# Side-chain changes in a minibinder against tryparedoxin

The surface this binder covered on Trypanosoma brucei brucei tryparedoxin was a patch of loops bearing two tryptophans, bordered by helices and charged side chains. The binder was a helical design of 63 residues. All structures and binding outcomes here were computer predictions, not measurements.

Target sequence: MSGLAKYLPGATNLLSKSGEVSLGSLVGKTVFLYFSASWCPPCRGFTPVLAEFYEKHHVAKNFEVVLISWDENESDFHDYYGKMPWLALPFDQRSTVSELGKTFGVESIPTLITINADTGAIIGTQARTRVIEDPDGANFPWPN

Starting binder: GMPEDFFRFRVKIAKNMIRRAYEEYRGRGEIEEFKAAFEEFMKYFKKSPRTREALYKLYRELV

In silico complex, binder last:
């Protein structure tokens, strides 16, 4: 049972580049919830930085990223997600996006919320800044 | 349609971004540049009339 299940509707699957995956695929991982949107200029600048960090480190540091997109149009959502190598909350989960934003106190984007996937505990809330300041991940996972 | 909570939260985030941009441009004496940047930003909401209405209302209050 994934510790993320408590934040999501029952039976939620996530998008991946190779089809949908279950929350069980996140067992043992550190998970970054990436609150973002295609209409957000600083998000468009940050996404490639995060992608570089992800490609260099996600296997060795055993983490995953899940896009939580504020896009309201399905074509915009898929175009934006198409630029990303990680997972995403499916477009048909628009109410879940607002619930997650409330739960984690998200007031701006881009925002990365770091979660222990097994327990659901919040590890940190500053990873957006830390990815820029610590590109080798020396202090990963950057707890609060 | 979009859930009401999703709409409200999205508008809140977009408004915060606009307010920050306004203060930065205003601090540099670049109000005309802010207006141009705002219109470019609004292109992302062409299919979102409720969002456009809310953001233009803020824009009129600022400028």
């Amino acid at each position: 049972m994934s510790g993320l299940a408590k934040y999501l509707p029952g039976a939620t699957n996530l998008l991946s580049k190779s089809g949908e995956v279950s929350l069980g695929s996140l067992v043992g991982k550190t998970v970054f919830l990436y609150f973002s949107a295609s209409w957000c200029p600083p998000c468009r600048g940050f996404t490639p930085v995060l992608a570089e960090f992800y490609e260099k480190h996600h296997v060795a540091k055993n983490f995953e990223v899940v896009l939580i997109s504020w896009d309201e149009n399905e074509s915009d959502f898929h175009d934006y997600y198409g630029k990303m190598p990680w997972l995403a909350l499916p477009f048909d989960q628009r109410s879940t996006v607002s619930e997650l934003g409330k739960t984690f106190g998200v007031e701006s984007i881009p925002t990365l919320i770091t979660i222990n996937a097994d327990t659901g505990a919040i590890i940190g809330t500053q990873a957006r800044t830390r990815v820029i300041e610590d590109p080798d991940g020396a202090n990963f996972p950057w707890p609060n | 349609g979009m859930p009401e909570d999703f709409f409200r939260f999205r508008v809140k985030i977009a408004k915060n971004m606009i307010r920050r941009a306004y203060e930065e441009y205003r601090g540099r004496g670049e109000i005309e540049e802010f207006k141009a940047a705002f219109e470019e930003f609004m292109k992302y909401f062409k299919k979102s009339p409720r969002t456009r209405e809310a953001l233009y209302k803020l824009y009129r209050e600022l400028v």

The binder's first helix laid Phe6, Phe9, Arg10, Ile13, Ala14 and Met17 across the region around target Trp39 and Trp70. Its second helix added Phe41, Tyr44 and Phe45 against target Trp39. Each mutant was made from, and compared with, the best design so far, called the incumbent.

## Ile13Val

Ile13Val appeared to improve predicted binding and was carried forward. Isoleucine had touched target Trp39, Trp70 and Ile109; valine, one carbon smaller, let go of Trp70. Binder Met17 meanwhile traded target Pro42 for Ile109. The helix may have settled differently, but the contacts offered no clear reason for the gain.

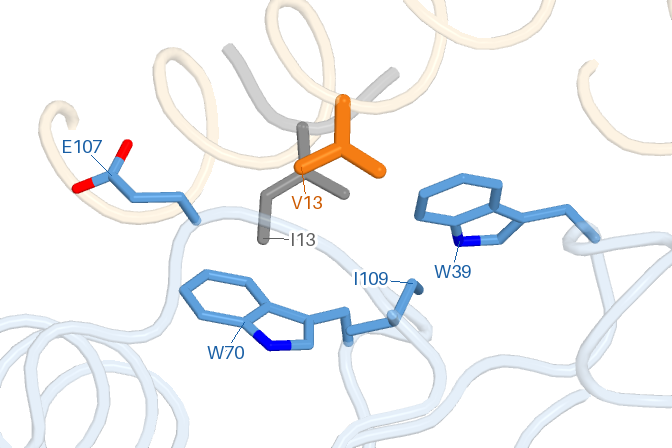
Ile13Val near target Trp39, Trp70 and Ile109, with the old side chain gray, the new one orange and target residues blue. Each close-up shows one of several predicted models, with close polar atoms joined by dashes; a bond that most other predictions lack is treated as absent in the text.

## Phe9Ile and Arg10Met

Once the binder acquired Phe9Ile and Arg10Met, the complex was predicted to be far more stable, and both were kept. Isoleucine stayed on target Trp70 but exchanged Val106 and Glu107 for Ser98 and Lys102. Methionine retained arginine's packing against target Trp39, Trp70 and Glu72, without the salt bridge to Glu72. Binder Asn16 gained a hydrogen bond to the target's Glu107 backbone. A flexible, nonpolar chain plausibly suited the two tryptophans, though neither change was tested alone.

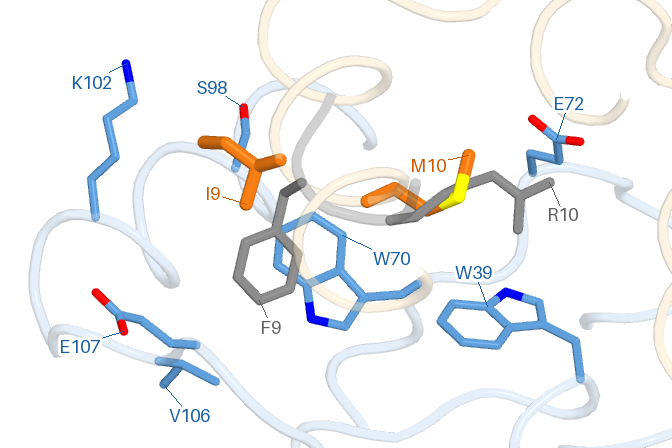
Phe9Ile and Arg10Met with target Trp39, Trp70, Glu72, Ser98 and Lys102.

## Ala14Gln

When Ala14Gln was applied, predicted binding stayed roughly flat, so alanine remained. Both side chains rested against target Trp39. Binder Met10 lost that tryptophan, while binder Ser48 gained a hydrogen bond to target Asn73. There seemed to be room for a flexible polar chain, but no reward.

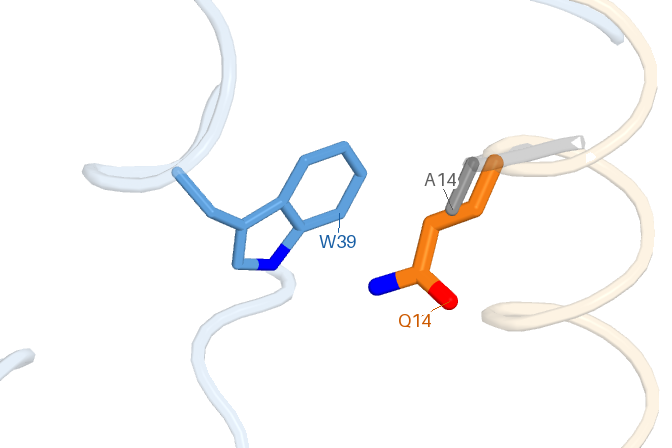
Ala14Gln beside target Trp39.

## Arg8Glu

Arg8Glu left predicted affinity about level with the incumbent's and was not adopted. It removed a first-helix positive charge near target Lys102, but glutamate found no lasting partner. Binder Asp5 swapped its salt bridge with that lysine for a hydrogen bond to target Ser98, perhaps offsetting any relief from repulsion.

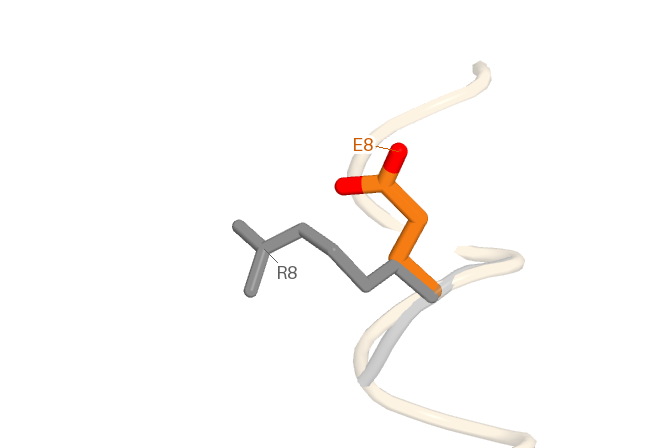
Arg8Glu, with no target residue near enough to draw.

## Pro3Glu and Phe6Trp

What Pro3Glu and Phe6Trp produced was weaker predicted binding, and both were dropped. Proline, in the binder's opening loop, had leaned on target Arg94 and Ser95; glutamate only grazed Ser95. Tryptophan kept phenylalanine's target partners, Trp70, Glu72, Arg94 and Val97, and added Asp71 and Ser98, but binder Met10 and Val13 lost some packing. Either the larger ring or the loss of rigid proline could have been responsible.

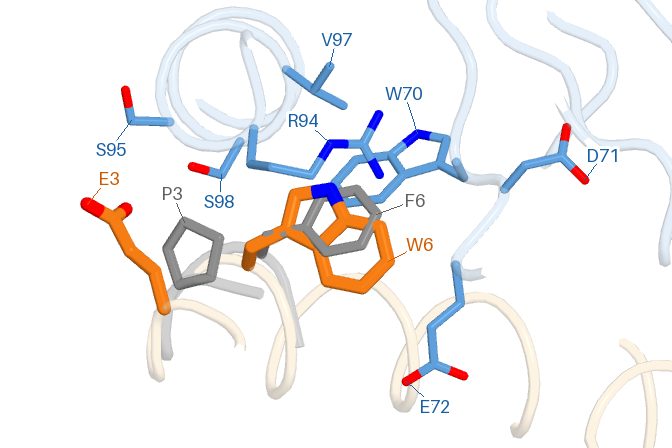
Pro3Glu and Phe6Trp with target Trp70, Arg94, Ser95 and Val97.

## Tyr44Gln and Ser48Asn

The Tyr44Gln and Ser48Asn mutant seemed about equal to the incumbent in predicted affinity and was set aside. Glutamine preserved tyrosine's hydrogen bond to target Arg44 but packed only against Trp39. In the loop after the second helix, asparagine hydrogen-bonded to target Asn73, where serine had bonded to Glu72. Binder Lys47 gained a salt bridge to target Asp76 as binder Asp5 lost its own, so gains and losses may have cancelled.

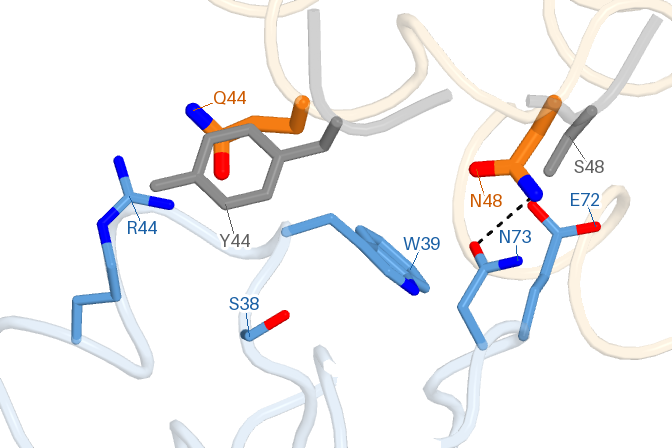
Tyr44Gln and Ser48Asn with target Trp39, Arg44, Glu72 and Asn73.

## Met10Phe and Phe41Trp

Met10Phe with Phe41Trp appeared to impair predicted binding, and the incumbent stood. Phenylalanine lacked methionine's contact with target Trp70. The new tryptophan stayed on target Pro41 but replaced packing against Trp39 with a hydrogen bond to its backbone. Each larger side chain thus gave up packing on a target tryptophan, a possible cause of the decline.

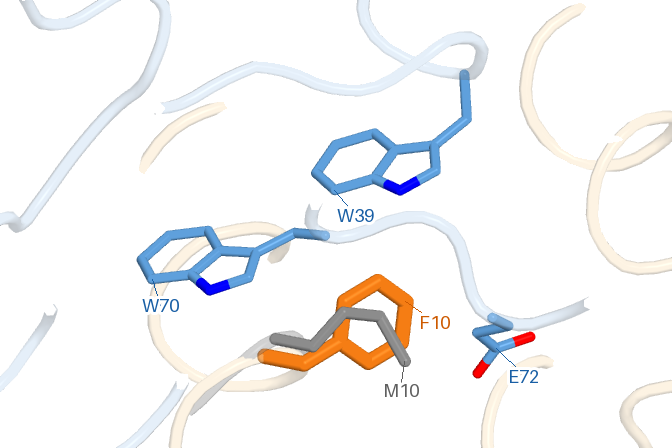
Met10Phe among target Trp39, Trp70 and Glu72.

## Phe6Arg and Phe41Ile

With Phe6Arg and Phe41Ile, the modelled complex was less stable, so neither was kept. Arginine lost the ring's contacts with target Trp70, Glu72 and Val97 and put a positive charge beside target Arg94. Isoleucine reached target Pro41 but no longer Trp39. Repulsion and lost aromatic packing could both have contributed.

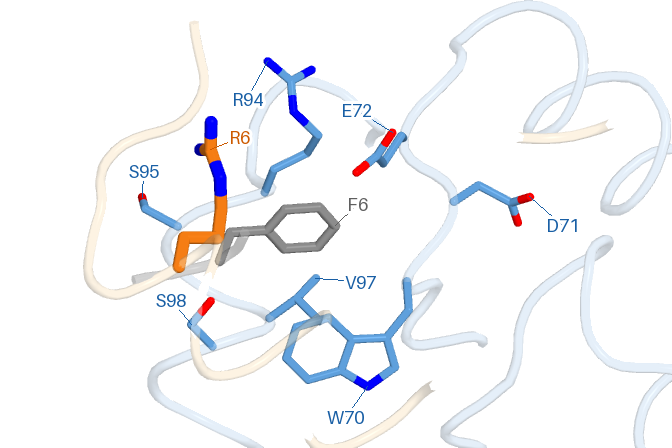
Phe6Arg with target Trp70, Glu72, Arg94 and Ser98.

## Glu23Arg

With Glu23Arg applied, computed binding hardly moved, and glutamate stayed. Neither side chain at this first-helix position made a persistent target contact, which probably explained why reversing the charge mattered so little.

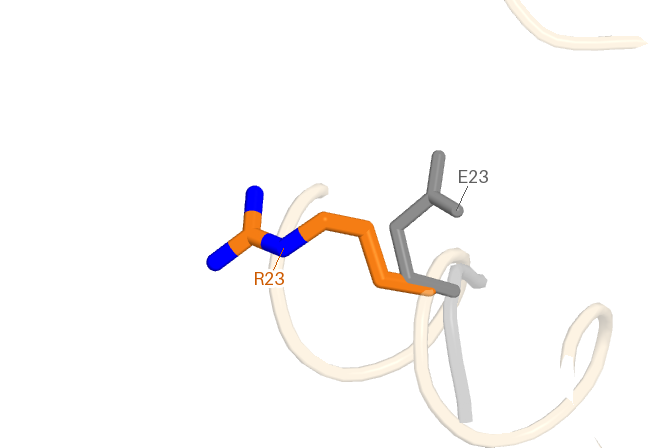
Glu23Arg, with no target residue within drawing range.

## Lys12Tyr and Val13Leu

Lys12Tyr with Val13Leu improved predicted affinity slightly, and this mutant became the incumbent. Lysine had only brushed target Glu107, whereas tyrosine hydrogen-bonded to it. Leucine kept valine's contacts with target Glu107 and Ser108 and reached Trp70 instead of Ile109. Binder Asn16 lost its bond to the target backbone. The small gain could have come from either first-helix change.

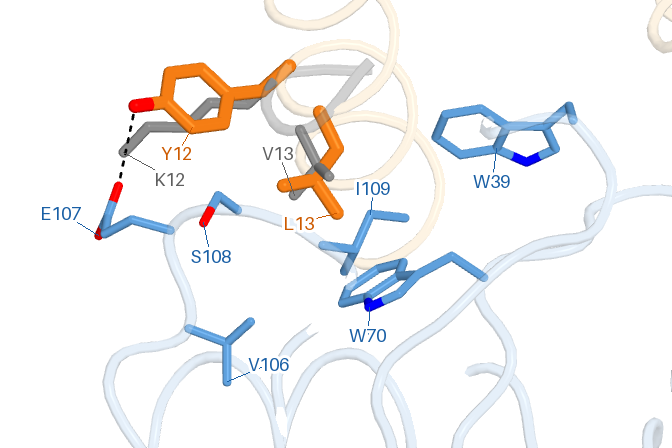
Lys12Tyr and Val13Leu with target Trp70, Glu107, Ser108 and Ile109.

## Phe6Gln and Leu13Thr

What Phe6Gln and Leu13Thr gave was much weaker predicted binding, and both were discarded. Glutamine touched target Trp70 and Ser98 but lost Glu72, Arg94 and Val97. Threonine stayed on target Trp70 while trading Glu107 and Ser108 for Trp39, and binder Tyr12 lost its hydrogen bond. Making two hydrophobic positions polar probably hurt, in unknown shares.

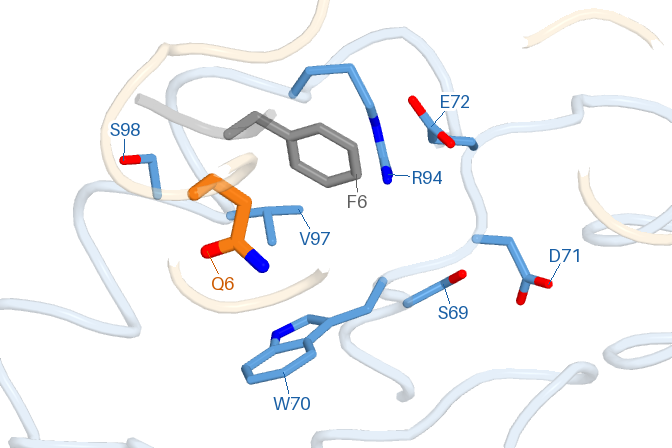
Phe6Gln with target Trp70, Glu72, Arg94, Val97 and Ser98.

## Ile9Tyr

The Ile9Tyr mutant's predicted affinity seemed much the same as the incumbent's, so isoleucine stayed. Tyrosine retained target Trp70, Ser98 and Lys102 and added hydrogen bonds to the backbone of Gly101 and Val106, while binder Tyr12 lost its bond to target Glu107. New hydrogen bonds replace bonds to water, which may have limited their value.

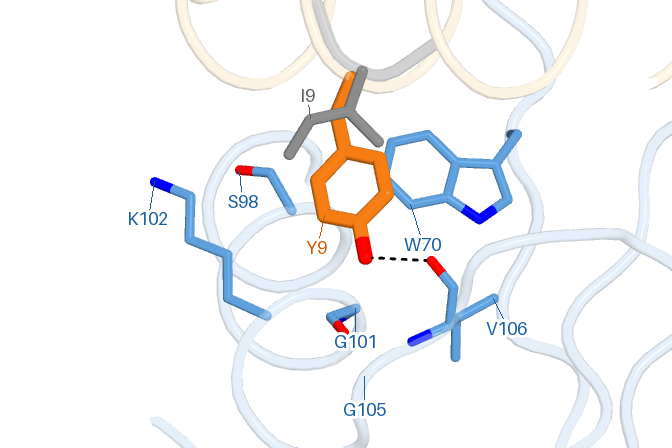
Ile9Tyr with target Trp70, Gly101, Lys102 and Val106.

## Phe6Gln and Ala14Leu

Phe6Gln with Ala14Leu appeared to impair predicted binding severely, and the pair was dropped. Glutamine held target Trp70 and Arg94 but lost Glu72 and Val97. Leucine touched target Trp39, as alanine had, while binder Met10 came off target Trp70. The recurrence of Phe6Gln cast suspicion on the missing ring, without clearing leucine.

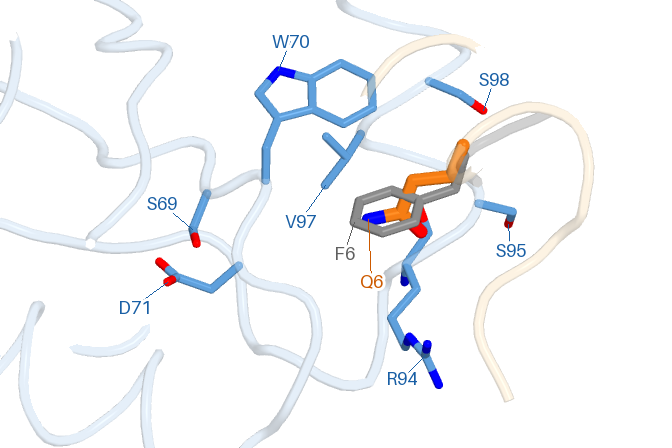
Phe6Gln near target Trp70, Arg94 and Val97.

## Asp5Thr

After the binder acquired Asp5Thr, the modelled complex was about as stable as before, and aspartate remained. Near the start of the first helix, it had paired with target Lys102 while sitting close to negatively charged Glu99. Threonine simply lay against target Ser98. Removing an attraction and a repulsion together may have evened out.

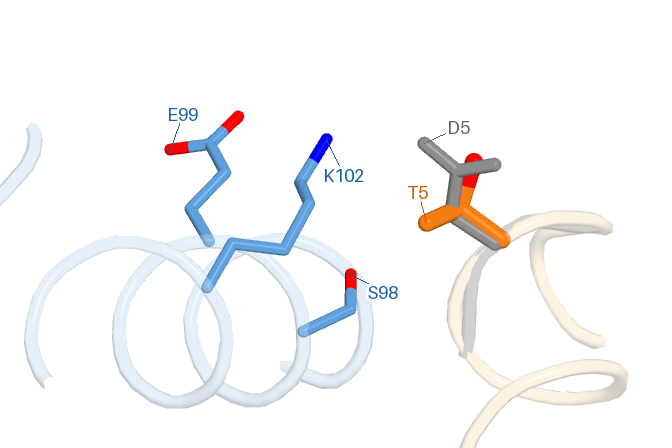
Asp5Thr with target Ser98, Glu99 and Lys102.

## Phe6Gln and Phe41Asp

When Phe6Gln and Phe41Asp were applied, predicted binding fell sharply, and neither was retained. Glutamine hydrogen-bonded to the target's Arg94 backbone but again lost Glu72 and Val97. Aspartate kept target Pro41 and lost Trp39, and binder Asp5 lost its salt bridge. Polar groups were presumably poor substitutes for one or both rings.

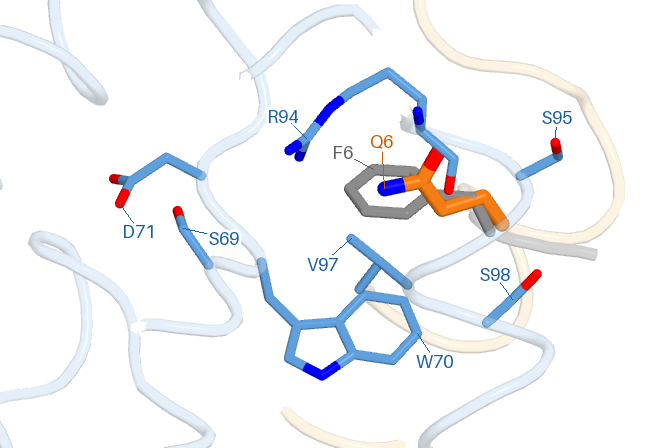
Phe6Gln beside target Trp70, Arg94 and Ser98.

## Phe6Glu and Gly27Glu

Phe6Glu with Gly27Glu left predicted affinity far below the incumbent's, and both were rejected. Binder Glu6 touched target Trp70, Arg94 and Val97 and formed a salt bridge with Arg94, but lost Glu72. Position 27 had no stable target contact before or after. Partly burying a charge may have cost more than the bridge returned, although an indirect effect of Gly27Glu on the first helix remained possible.

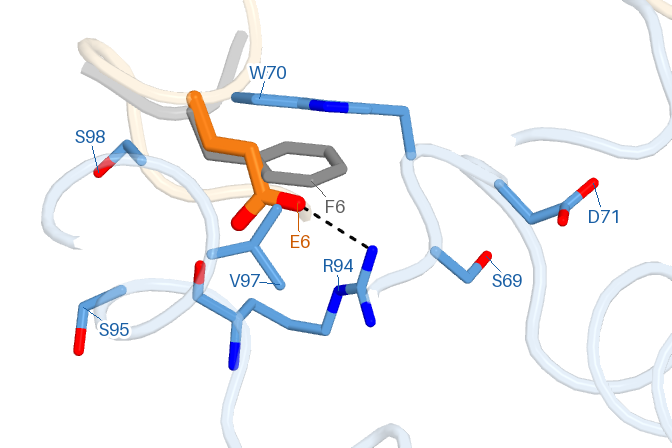
Phe6Glu with target Trp70, Arg94 and Val97.

## Ala14Tyr

What Ala14Tyr produced, by itself, was far weaker predicted binding, so alanine stayed. Tyrosine still met target Trp39 and added a hydrogen bond to Glu72, but binder Phe6, Met10 and Met17 lost target Glu72, Trp39 and Pro42, respectively. Since flexible glutamine had been tolerated earlier, the rigid, bulky ring may have crowded the interface.

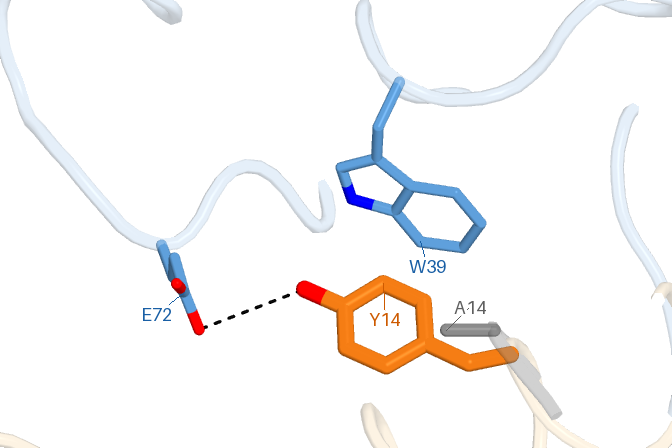
Ala14Tyr with target Trp39 and Glu72.

## Tyr44Phe and Phe45Tyr

The Tyr44Phe and Phe45Tyr mutant seemed roughly to match the incumbent's predicted affinity and was not adopted. Binder position 44 kept its packing against target Ser38, Trp39 and Arg44 but lost its hydrogen bond. Binder Tyr45 gained one to target Trp39 and also touched Glu72. With both rings preserved, moving a hydroxyl between them apparently mattered little.

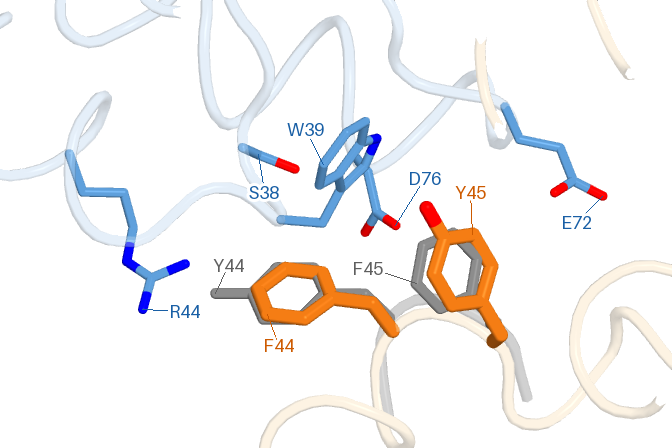
Tyr44Phe and Phe45Tyr with target Ser38, Trp39, Arg44 and Glu72.

## Met10Lys and Tyr44Phe

Met10Lys with Tyr44Phe appeared to weaken predicted binding, and the incumbent stood. Lysine made a salt bridge to target Glu72 but lost Trp70, while phenylalanine again lacked the hydrogen bond to target Arg44. Lysine was the likelier cause, though Phe45Tyr could have masked a cost of Tyr44Phe in the previous mutant.

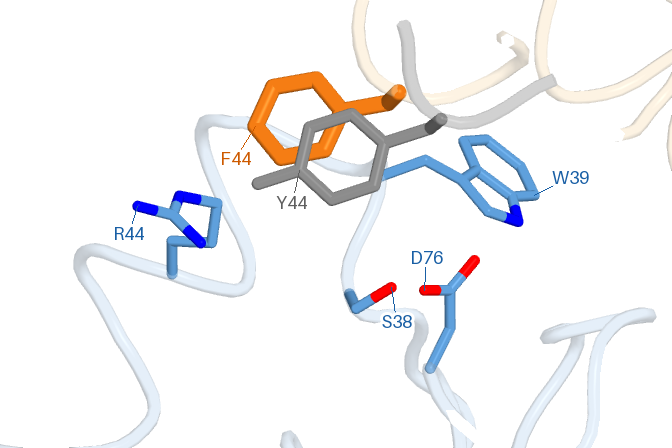
Tyr44Phe with target Ser38, Trp39, Arg44 and Asp76.

## The resulting design

The best design carried Phe9Ile, Arg10Met, Lys12Tyr and Ile13Leu, the last reached by way of valine. It was predicted to bind far better than the start, with a confidently modelled interface.

Final binder: GMPEDFFRIMVYLAKNMIRRAYEEYRGRGEIEEFKAAFEEFMKYFKKSPRTREALYKLYRELV

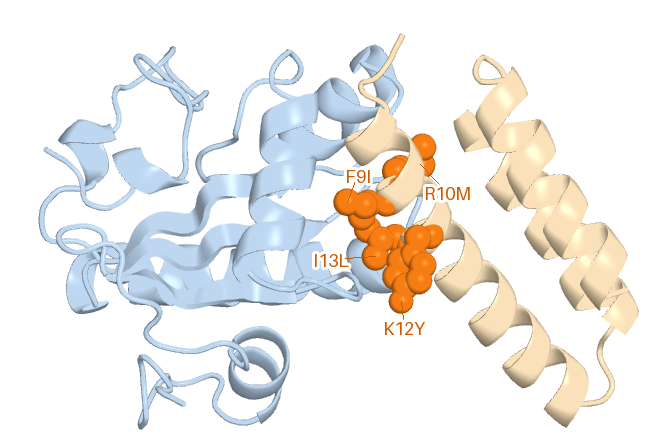
The final complex, with the target pale blue, the binder pale orange and side chains that differ from the start as orange spheres.

## What this target wanted

The predictions favored nonpolar coverage of target Trp39 and Trp70. On the binder's first helix, that meant phenylalanine at 6, isoleucine or tyrosine at 9, methionine at 10, valine or leucine at 13, and alanine or glutamine at 14. Binder Met17, never varied, also lay against target Trp39, as did the second helix's Phe41 and its rings at 44 and 45. Binder Tyr12 may have added a little, while positions 5, 8, 23, 44 and 48 tolerated substitution.

The predictions disfavored tyrosine at binder position 14 and every mutant that replaced Phe6, Met10 or Phe41, although those three were only ever replaced alongside another change. Extra hydrogen bonds and salt bridges were no reliable route to tighter predicted binding. The favored approach was to preserve well-fitted hydrophobic packing and avoid adding charge or oversized rings within it.